Nanobody design against a Bacteroidota thiol:disulfide interchange protein

The target is a thiol:disulfide interchange protein from Bacteroidota, possibly a single domain of it: MKKLFVLLIVLCCIHVYAQNRTLPDISIKDVNGVEKAIQSYATNGKISIFSFWATWCAPCKKELNNISEVYDDWKKEYGLEVIAVSIDNARNVAKVKPYVDGQAWDYEVLLDTNEEFKRAMNVQTVPFTMLVDKSGKIVYTHIGYVEGDEFNLEEEIQKIK

The starting binder is a nanobody, numbered sequentially along its chain: QVQLQESGGGLVQAGGSLRLSCAASGRTSRVQTYGWFRQAPGKEREFVATVLSINGRTVYADFVKGRFTLSRDNAKNMVYLQMNSLKPEDTAVYYCGARLSLVLSRNPEDYKYWGQGTQVTVSS

The two are predicted to dock like this:
């Protein structure tokens, strides 16, 4: 009885995680105020990397700066794009565009000011990285950042190329 | 933030051998691939060999035909090119290049960091 109940709970949790492996039906704005449908990244024929970050998040900024050093190579070789999703709230959101411009990042930058996308993906903390294949399936996630983690991310990209 | 310095070039008779070294410094932990290229006067920089830092997998240009061996020592941040059975057509400046990507590339434009080069001259 107790062992069968525990098995049923585990099976339900596995089923819920499988259902959360696709992009949500929501829209949020980019740094220029343009509305972006998140599901459009599942249908554009590209591999997508979603990087949840904030202007107050030092390890997020280090990760995105380190990825920027290889981003042109990754675009050329893998046909991918990086979408930097800011979770800066209404108080801090005005800092996002100046910071991005000052770093000369050429990422697509989305503003998740109300955390709608963060909640839909059950993201708990930043930095958080999602790798999405050309069919829109989430195939890899990573919490946090230490120097070198982008190398492990590149290994995962090579598996779905 | 990666610096590369080649050494070991010189004058050698045809059929002889040289060992080139490339010393890497700076943020070397970020380098994923190293390459050797060569450039003769008036010609474009030509691919010689490349190596993946993590596992030592190598790719050679067809003209190498087993005469050159690329190796690396990650602990010392060194890359080596052992050149045997040298021919006059091997005469060139040899350059060490580095990439921050796992993709092995034969294209010099894909390499972000370069050394100043070392001259190899093979006389008949």
């Amino acid at each position: 009885m107790k062992k069968l109940f525990v098995l049923l709970i585990v099976l339900c949790c596995i089923h819920v995680y499988a259902q959360n492996r696709t992009l949500p039906d929501i829209s949020i704005k980019d740094v220029n105020g343009v509305e972006k449908a998140i599901q459009s990244y599942a249908t554009n024929g590209k591999i997508s990397i979603f990087s949840f970050w904030a202007t107050w998040c030092a390890p997020c900024k280090k990760e995105l700066n380190n990825i920027s050093e290889v981003y042109d190579d990754w675009k050329k070789e893998y046909g991918l794009e990086v979408i930097a999703v800011s979770i800066d709230n209404a108080r801090n959101v005005a800092k996002v565009k100046p910071y991005v411009d000052g770093q000369a990042w050429d990422y697509e930058v989305l503003l998740d000011t109300n955390e709608e996308f963060k909640r839909a993906m059950n993201v708990q903390t930043v930095p958080f990285t999602m790798l999405v294949d050309k069919s829109g399936k989430i195939v890899y996630t990573h919490i946090g950042y230490v120097e070198g983690d982008e190398f492990n991310l590149e290994e995962e990209i090579q598996k779905i190329k | 933030q990666v610096q590369l310095q080649e050494s070991g070039g010189g004058l050698v008779q045809a059929g002889g051998s040289l060992r080139l070294s490339c010393a890497a410094s700076g943020r070397t932990s970020r380098v994923q691939t190293y390459g050797w290229f060569r450039q003769a006067p008036g010609k474009e920089r030509e691919f010689v060999a490349t190596v993946l830092s993590i596992n030592g997998r190598t790719v050679y240009a067809d003209f190498v035909k087993g005469r050159f061996t690329l190796s690396r020592d990650n602990a010392k941040n060194m890359v080596y090119l052992q050149m045997n059975s040298l021919k006059p057509e091997d005469t060139a400046v040899y350059y060490c290049g580095a990439r921050l990507s796992l993709v092995l590339s034969r294209n010099p434009e894909d390499y972000k960091y370069w050394g100043q080069g070392t001259q190899v001259t093979v006389s008949s």

Nothing here draws on binding measurements; every structure and every outcome is a prediction.

Round 1 makes two CDR3 mutations in the starting design, which is the initial reference: L100I and D110Q. The binder's Leu100 rests against target Glu69 and Val70, and its Asp110 forms a salt bridge with target Lys76. The sequence containing both is predicted to bind more loosely, so neither is kept. The variant cannot be placed reliably on the target. Earlier branching at position 100 or the missing charge at 110 could be responsible, and this round cannot separate them.

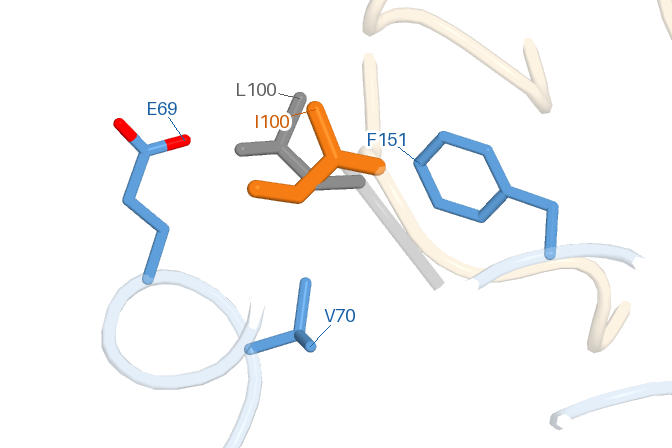
L100I near target Glu69, Val70 and Phe151, with the old side chain in gray, the new one in orange and target residues in blue. The close-ups each come from a single predicted structure, whose polar contacts are dashed; a bond that most other predictions lack is treated as absent in the text.

Round 2 tries K112Y, at a CDR3 lysine that only grazes target Glu69. Carrying it, the binder is expected to be impaired in binding relative to the reference. Its position on the target becomes uncertain. So light a contact hardly explains the loss, although a positive charge may be useful near this acidic surface even without a close partner.

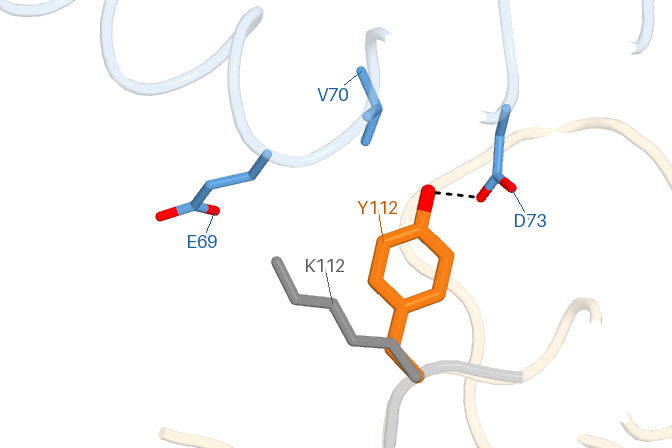
K112Y with target Glu69, Val70 and Asp73.

Round 3 brings R30N to CDR1. The binder's Arg30 lies against target Asn66, hydrogen bonds to its backbone, and forms salt bridges with Glu69 and Glu150. Placed in the reference, R30N shifts predicted binding unfavorably, and by a large margin. No dependable binding mode emerges. Asparagine is short and neutral, so it probably can neither reach the glutamates nor offset their charge.

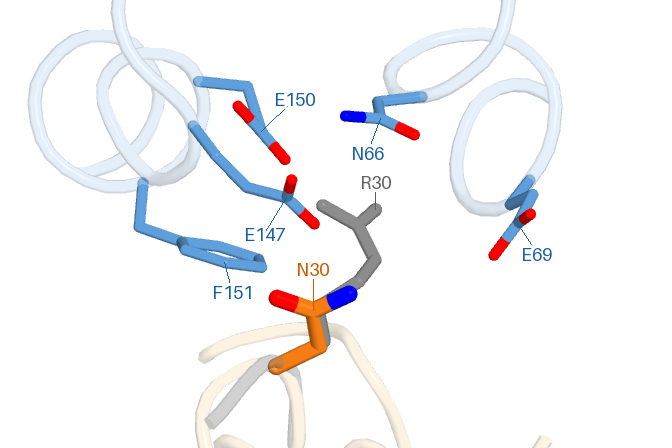
R30N among target Asn66, Glu69, Glu147, Glu150 and Phe151.

Round 4 tests R30K, replacing the same arginine between target Asn66, Glu69 and Glu150. The sequence containing lysine is modelled as binding more loosely, though the drop is smaller than with asparagine. Its placement is again unresolved. Charge seems to supply only part of what the site needs: arginine's broad guanidinium group can donate hydrogen bonds to several partners at once, a geometry that lysine's amine cannot copy.

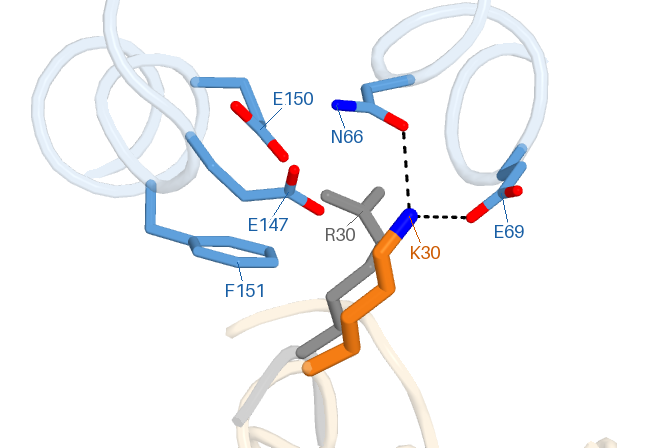
R30K among target Asn66, Glu69, Glu147, Glu150 and Phe151.

Round 5 applies D110Q alone, at the binder aspartate paired with target Lys76. With this mutation, computed binding is impaired relative to the reference, and the complex cannot be modelled with confidence. Losing the salt bridge is the likely cause. Since D110Q is costly by itself, round 1 gives no separate verdict on L100I.

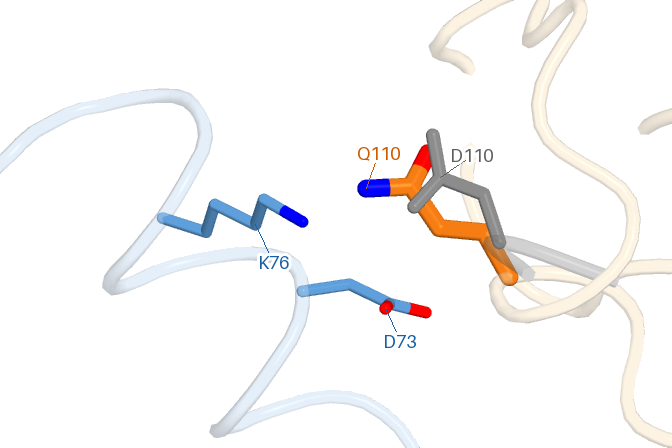
D110Q beside target Asp73 and Lys76.

Round 6 introduces L102R in CDR3. The binder's Leu102 sits against target Phe151, Glu154, Glu155 and Gln158, and its backbone hydrogen bonds to Glu154. In the reference background, the mutation moves predicted binding in the unfavorable direction. The variant has no well-defined position on the target. Although glutamates are close by, the site appears to prefer a compact nonpolar group that can lie on the phenylalanine ring and the carbon stems of the polar side chains.

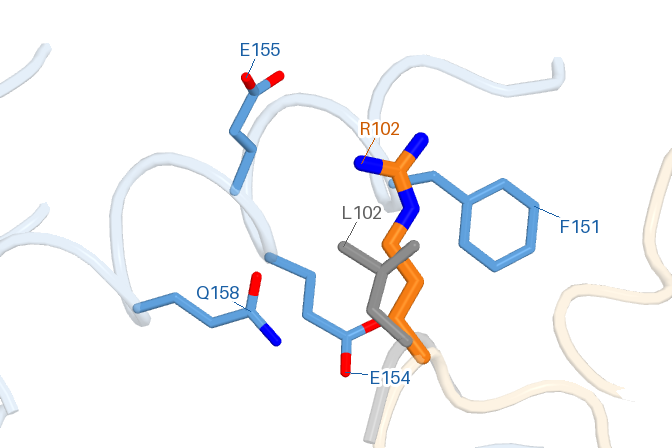
L102R with target Phe151, Glu154, Glu155 and Gln158.

Round 7 makes R99Y, at a CDR3 arginine that forms a salt bridge with target Asp73. The sequence containing it is predicted to bind more tightly and becomes the reference. Tyr99 lies against Asp73 and hydrogen bonds to target Glu77, while elsewhere the binder's Arg27 loses its hydrogen bond to target Asn66. The ring's broad contact and the hydroxyl's new partner plausibly outweigh the old ion pair, which may be worth little if it is exposed to water.

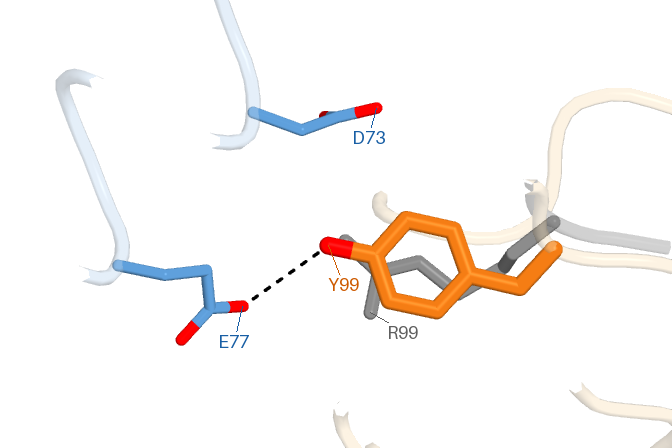
R99Y with target Asp73 and Glu77.

Round 8 combines R30Q and D110K. In the new reference, Arg30 keeps its links to target Asn66, Glu69 and Glu150 and also touches Phe151. The binder's Asp110 pairs with target Lys76 but lies close to the like charges of Asp73 and Glu77. Carrying both mutations, the binder is severely impaired in predicted binding, and no trustworthy complex results. Glutamine removes the charge at 30, and lysine at 110 would face another lysine. Either could hurt, and their shares are unknown.

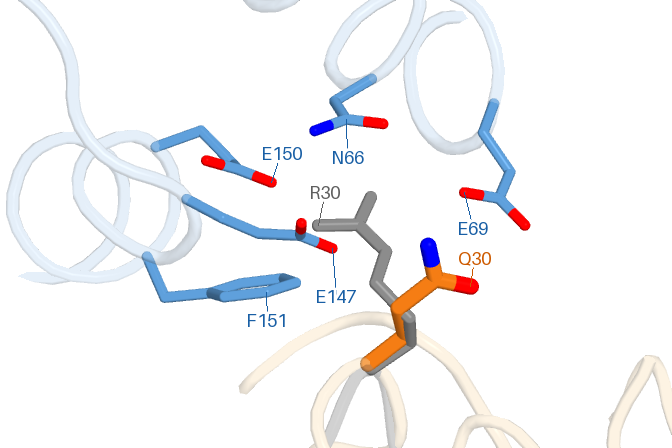
R30Q, laid onto the earlier design's pose, with target Asn66, Glu69, Glu147, Glu150 and Phe151.

Round 9 tries S101Y, where the CDR3 serine hydrogen bonds to target Glu154. Added to the reference, it shifts computed binding sharply for the worse. The variant does not settle into a reliable pose, so the explanation is tentative, but a long, rigid ring may not fit the space that serine occupies against the target's helices.

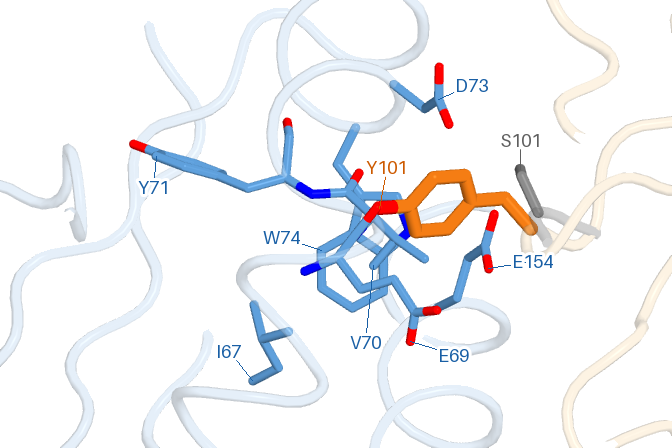
S101Y, laid onto the earlier design's pose, with target Ile67, Glu69, Val70, Tyr71, Asp73, Trp74 and Glu154.

Round 10 tests L102P. The binder's Leu102 now contacts target Glu154 and Glu155, and its backbone still hydrogen bonds to Glu154. The sequence containing proline is expected to bind far more loosely. Where it would sit is unclear. Proline has no backbone NH to donate and restricts the shape of the loop, so it probably breaks that hydrogen bond while also giving up leucine's reach.

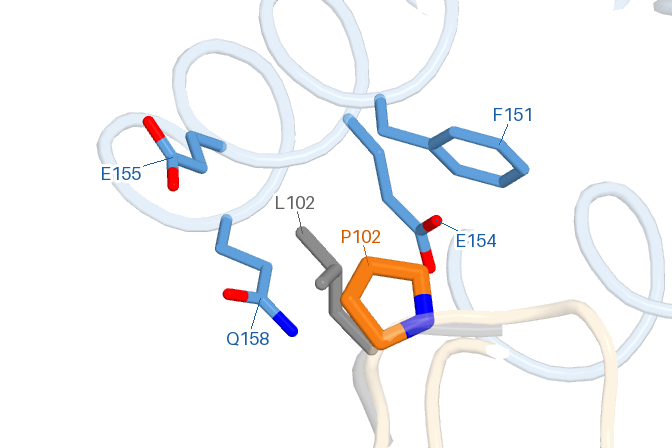
L102P, laid onto the earlier design's pose, with target Phe151, Glu154, Glu155 and Gln158.

Round 11 makes S101I, again replacing the serine that hydrogen bonds to target Glu154. Carrying it, the binder is greatly improved in predicted binding, and this design becomes the reference, with R99Y retained. Ile101 nestles against target Val70, Asp73, Trp74 and Glu77. The binder's Arg27 regains its hydrogen bond to Asn66, and the Leu102 backbone gains one to Gln158. Binder Leu100 loses touch with Val70, and Asp110 is no longer close to Glu77. Isoleucine likely fills a hydrophobic hollow that serine leaves mostly empty. The tyrosine result then looks like a problem of size or shape, since the serine's hydrogen bond is evidently dispensable.

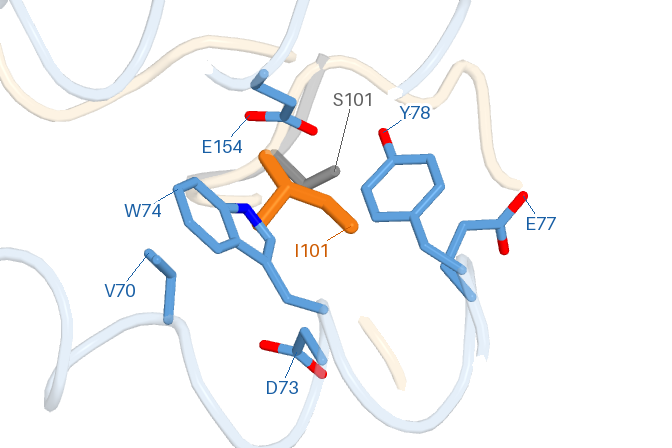
S101I with target Val70, Asp73, Trp74, Glu77, Tyr78 and Glu154.

Round 12 introduces R30G. The binder's Arg30 now bridges target Glu147 as well as Glu69 and Glu150, while still contacting Asn66 and Phe151. Placed in the reference, the mutation causes a large unfavorable shift in modelled binding. Gly30 only brushes Phe151, and the binder's Asp110 is no longer near target Asp73. The acidic cluster loses its central partner, which the better packing at 101 apparently cannot make up for.

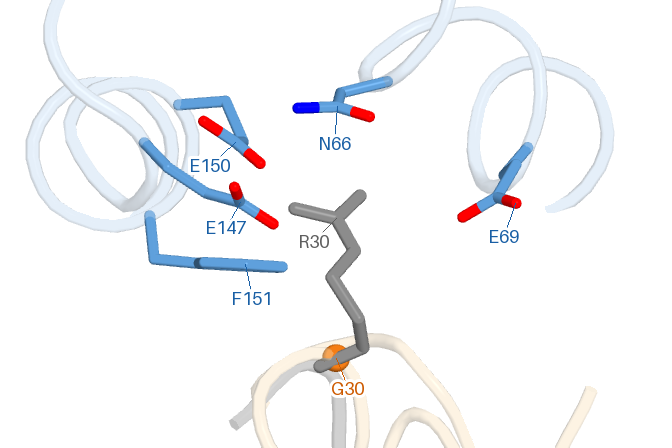
R30G among target Asn66, Glu69, Glu147, Glu150 and Phe151.

Round 13 tries V103H, at a CDR3 valine that leans on target Glu77. The sequence containing histidine is predicted to bind more loosely. His103 keeps the contact with Glu77 and adds a hydrogen bond to it, so the contacts do not explain the loss. The cost of stripping water from a polar ring is one possibility.

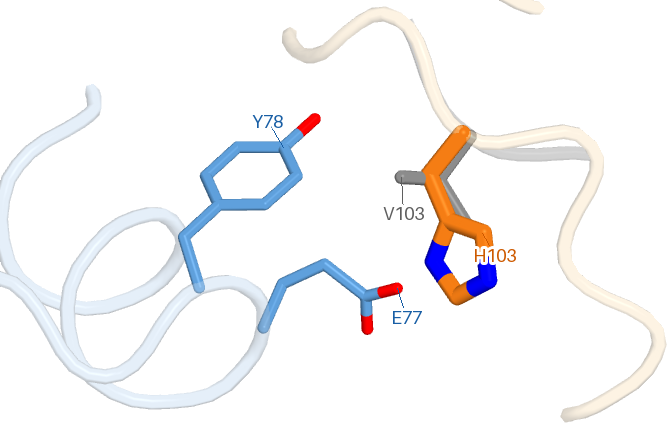
V103H beside target Glu77 and Tyr78.

Round 14 makes V103G, removing the same side chain from its place against target Glu77. With glycine, the binder's computed binding falls far below that of the reference, and its docking becomes uncertain. Glycine offers nothing to pack and makes the loop more flexible. Together with the histidine result, this suggests that a small, branched, nonpolar residue suits the position, perhaps by steadying CDR3.

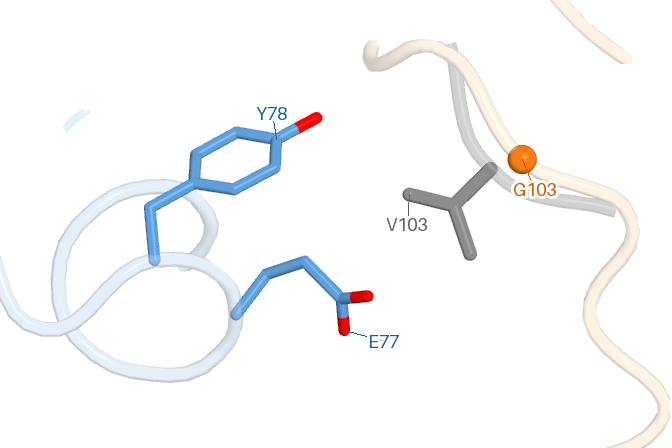
V103G beside target Glu77 and Tyr78.

Round 15 tests D110T. The binder's Asp110 still pairs with target Lys76 and sits near the like charge of Asp73. In the reference, this mutation shifts predicted binding unfavorably. Thr110 makes no lasting contact with the target. As with glutamine, a neutral residue forfeits the salt bridge, which seems to be worth more than any relief from repulsion.

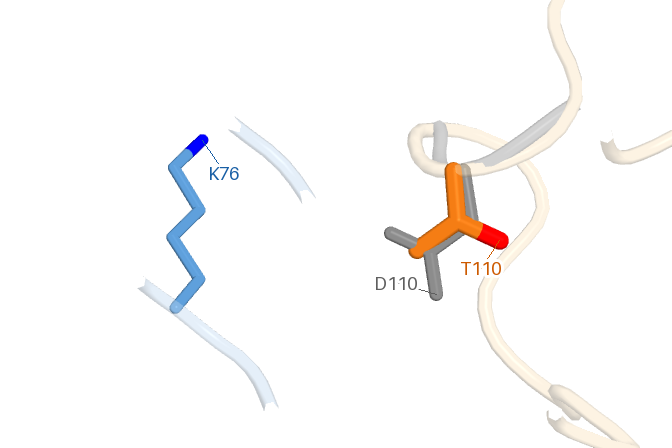
D110T beside target Lys76.

Round 16 combines R30L with the CDR2 mutation I54V. The binder's Arg30 engages target Asn66, Phe151 and the cluster of Glu69, Glu147 and Glu150, whereas Ile54 only skims Glu155. The sequence containing both is expected to bind much more loosely. Leu30 makes faint contact with Glu69 and Phe151, and Val54 has no persistent partner. The other results at 30 make the missing arginine the likelier cause, but I54V is not tested alone.

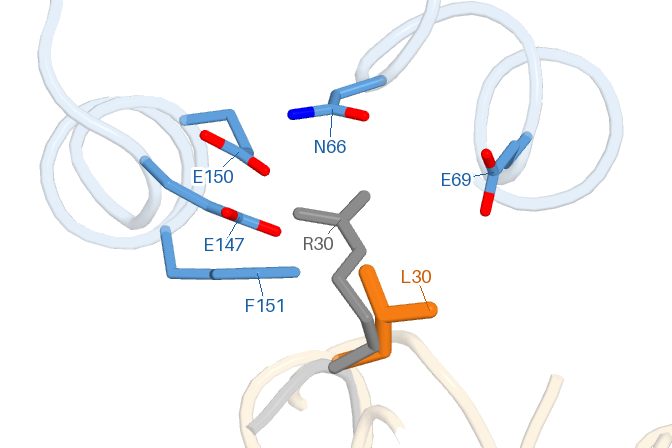
R30L among target Asn66, Glu69, Glu147, Glu150 and Phe151.

Round 17 makes N107D, at a CDR3 asparagine with no consistent target contact. Carrying it, the binder is essentially unchanged in predicted binding, and the reference stays as it is. Asp107 finds no regular partner either, so the added charge probably faces solvent.

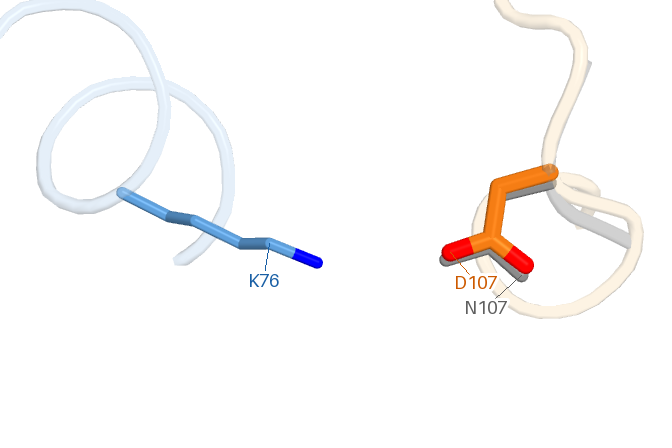
N107D with target Lys76.

Round 18 pairs I54K with L102I. The binder's Ile54 has only a glancing contact with target Glu155. Its Leu102 lies against Glu154 and Glu155, with backbone hydrogen bonds to Glu154 and Gln158. Placed together in the reference, the mutations shift computed binding favorably, and both are kept. Lys54 forms a salt bridge with Glu155, while Ile102 rests on Phe151 and Glu154 and preserves the backbone bonds. A charged partner for Glu155 and a nonpolar one for Phe151 both make chemical sense, but neither mutation can be credited individually.

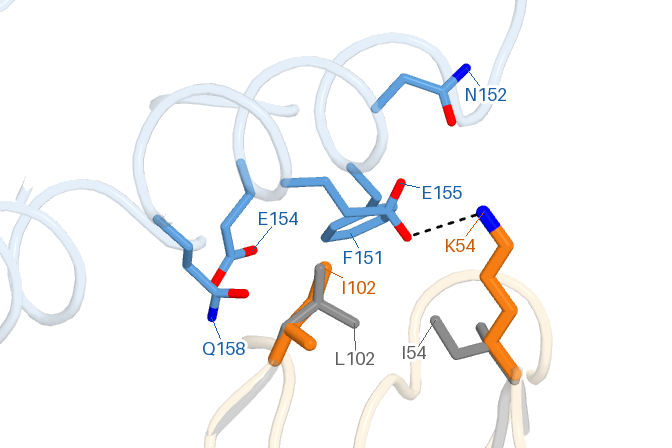
L102I, made together with I54K, with target Phe151, Asn152, Glu154, Glu155 and Gln158.

The best design overall carries I54K, R99Y, S101I and L102I. It is predicted to bind far better than the starting nanobody, with a confidently modelled interface: QVQLQESGGGLVQAGGSLRLSCAASGRTSRVQTYGWFRQAPGKEREFVATVLSKNGRTVYADFVKGRFTLSRDNAKNMVYLQMNSLKPEDTAVYYCGAYLIIVLSRNPEDYKYWGQGTQVTVSS

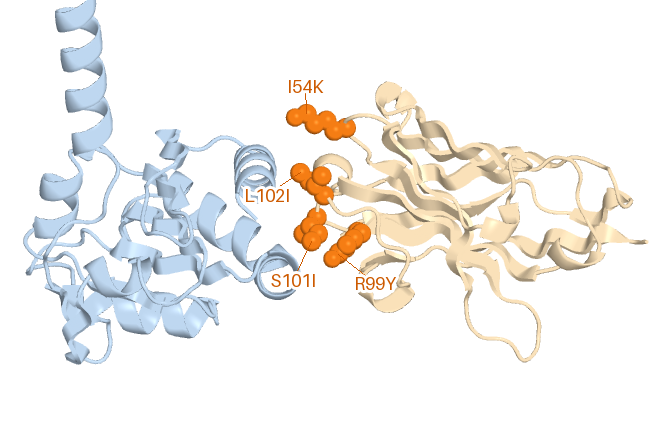
The final complex, with the target in pale blue, the binder in pale orange and the side chains that differ from the start as orange spheres.

On this acidic, largely helical face, the predictions favor a charged anchor in CDR1 and closely fitted nonpolar residues in CDR3. The anchor is the binder's Arg30, which meets target Glu69, Glu147 and Glu150 and touches Asn66 and Phe151. Every design that replaces it fares worse, even with lysine. Binder Arg27 shares the acidic patch and Gln32 rests on Phe151, though neither is varied.

In CDR3, the predictions favor isoleucine at 101, against target Val70 and Trp74, and tyrosine over arginine at 99, against Asp73. Position 102 suits leucine or isoleucine, with a backbone free to hydrogen bond to target Glu154 and Gln158, and 103 suits valine against Glu77. Binder Leu100 remains against Glu69, with no isolated test. Around this core, the favored charges are Asp110 opposite target Lys76, Lys112, which reaches Asp73 in the final model, and possibly Lys54 opposite Glu155. Position 107 appears indifferent to asparagine or aspartate.

The predictions argue against tyrosine at 101 or 112, proline or arginine at 102, glycine or histidine at 103, and neutral replacements for Asp110. They also caution against adding positive charge simply because the target is acidic: at 99 and 102, uncharged side chains are expected to bind better than arginine.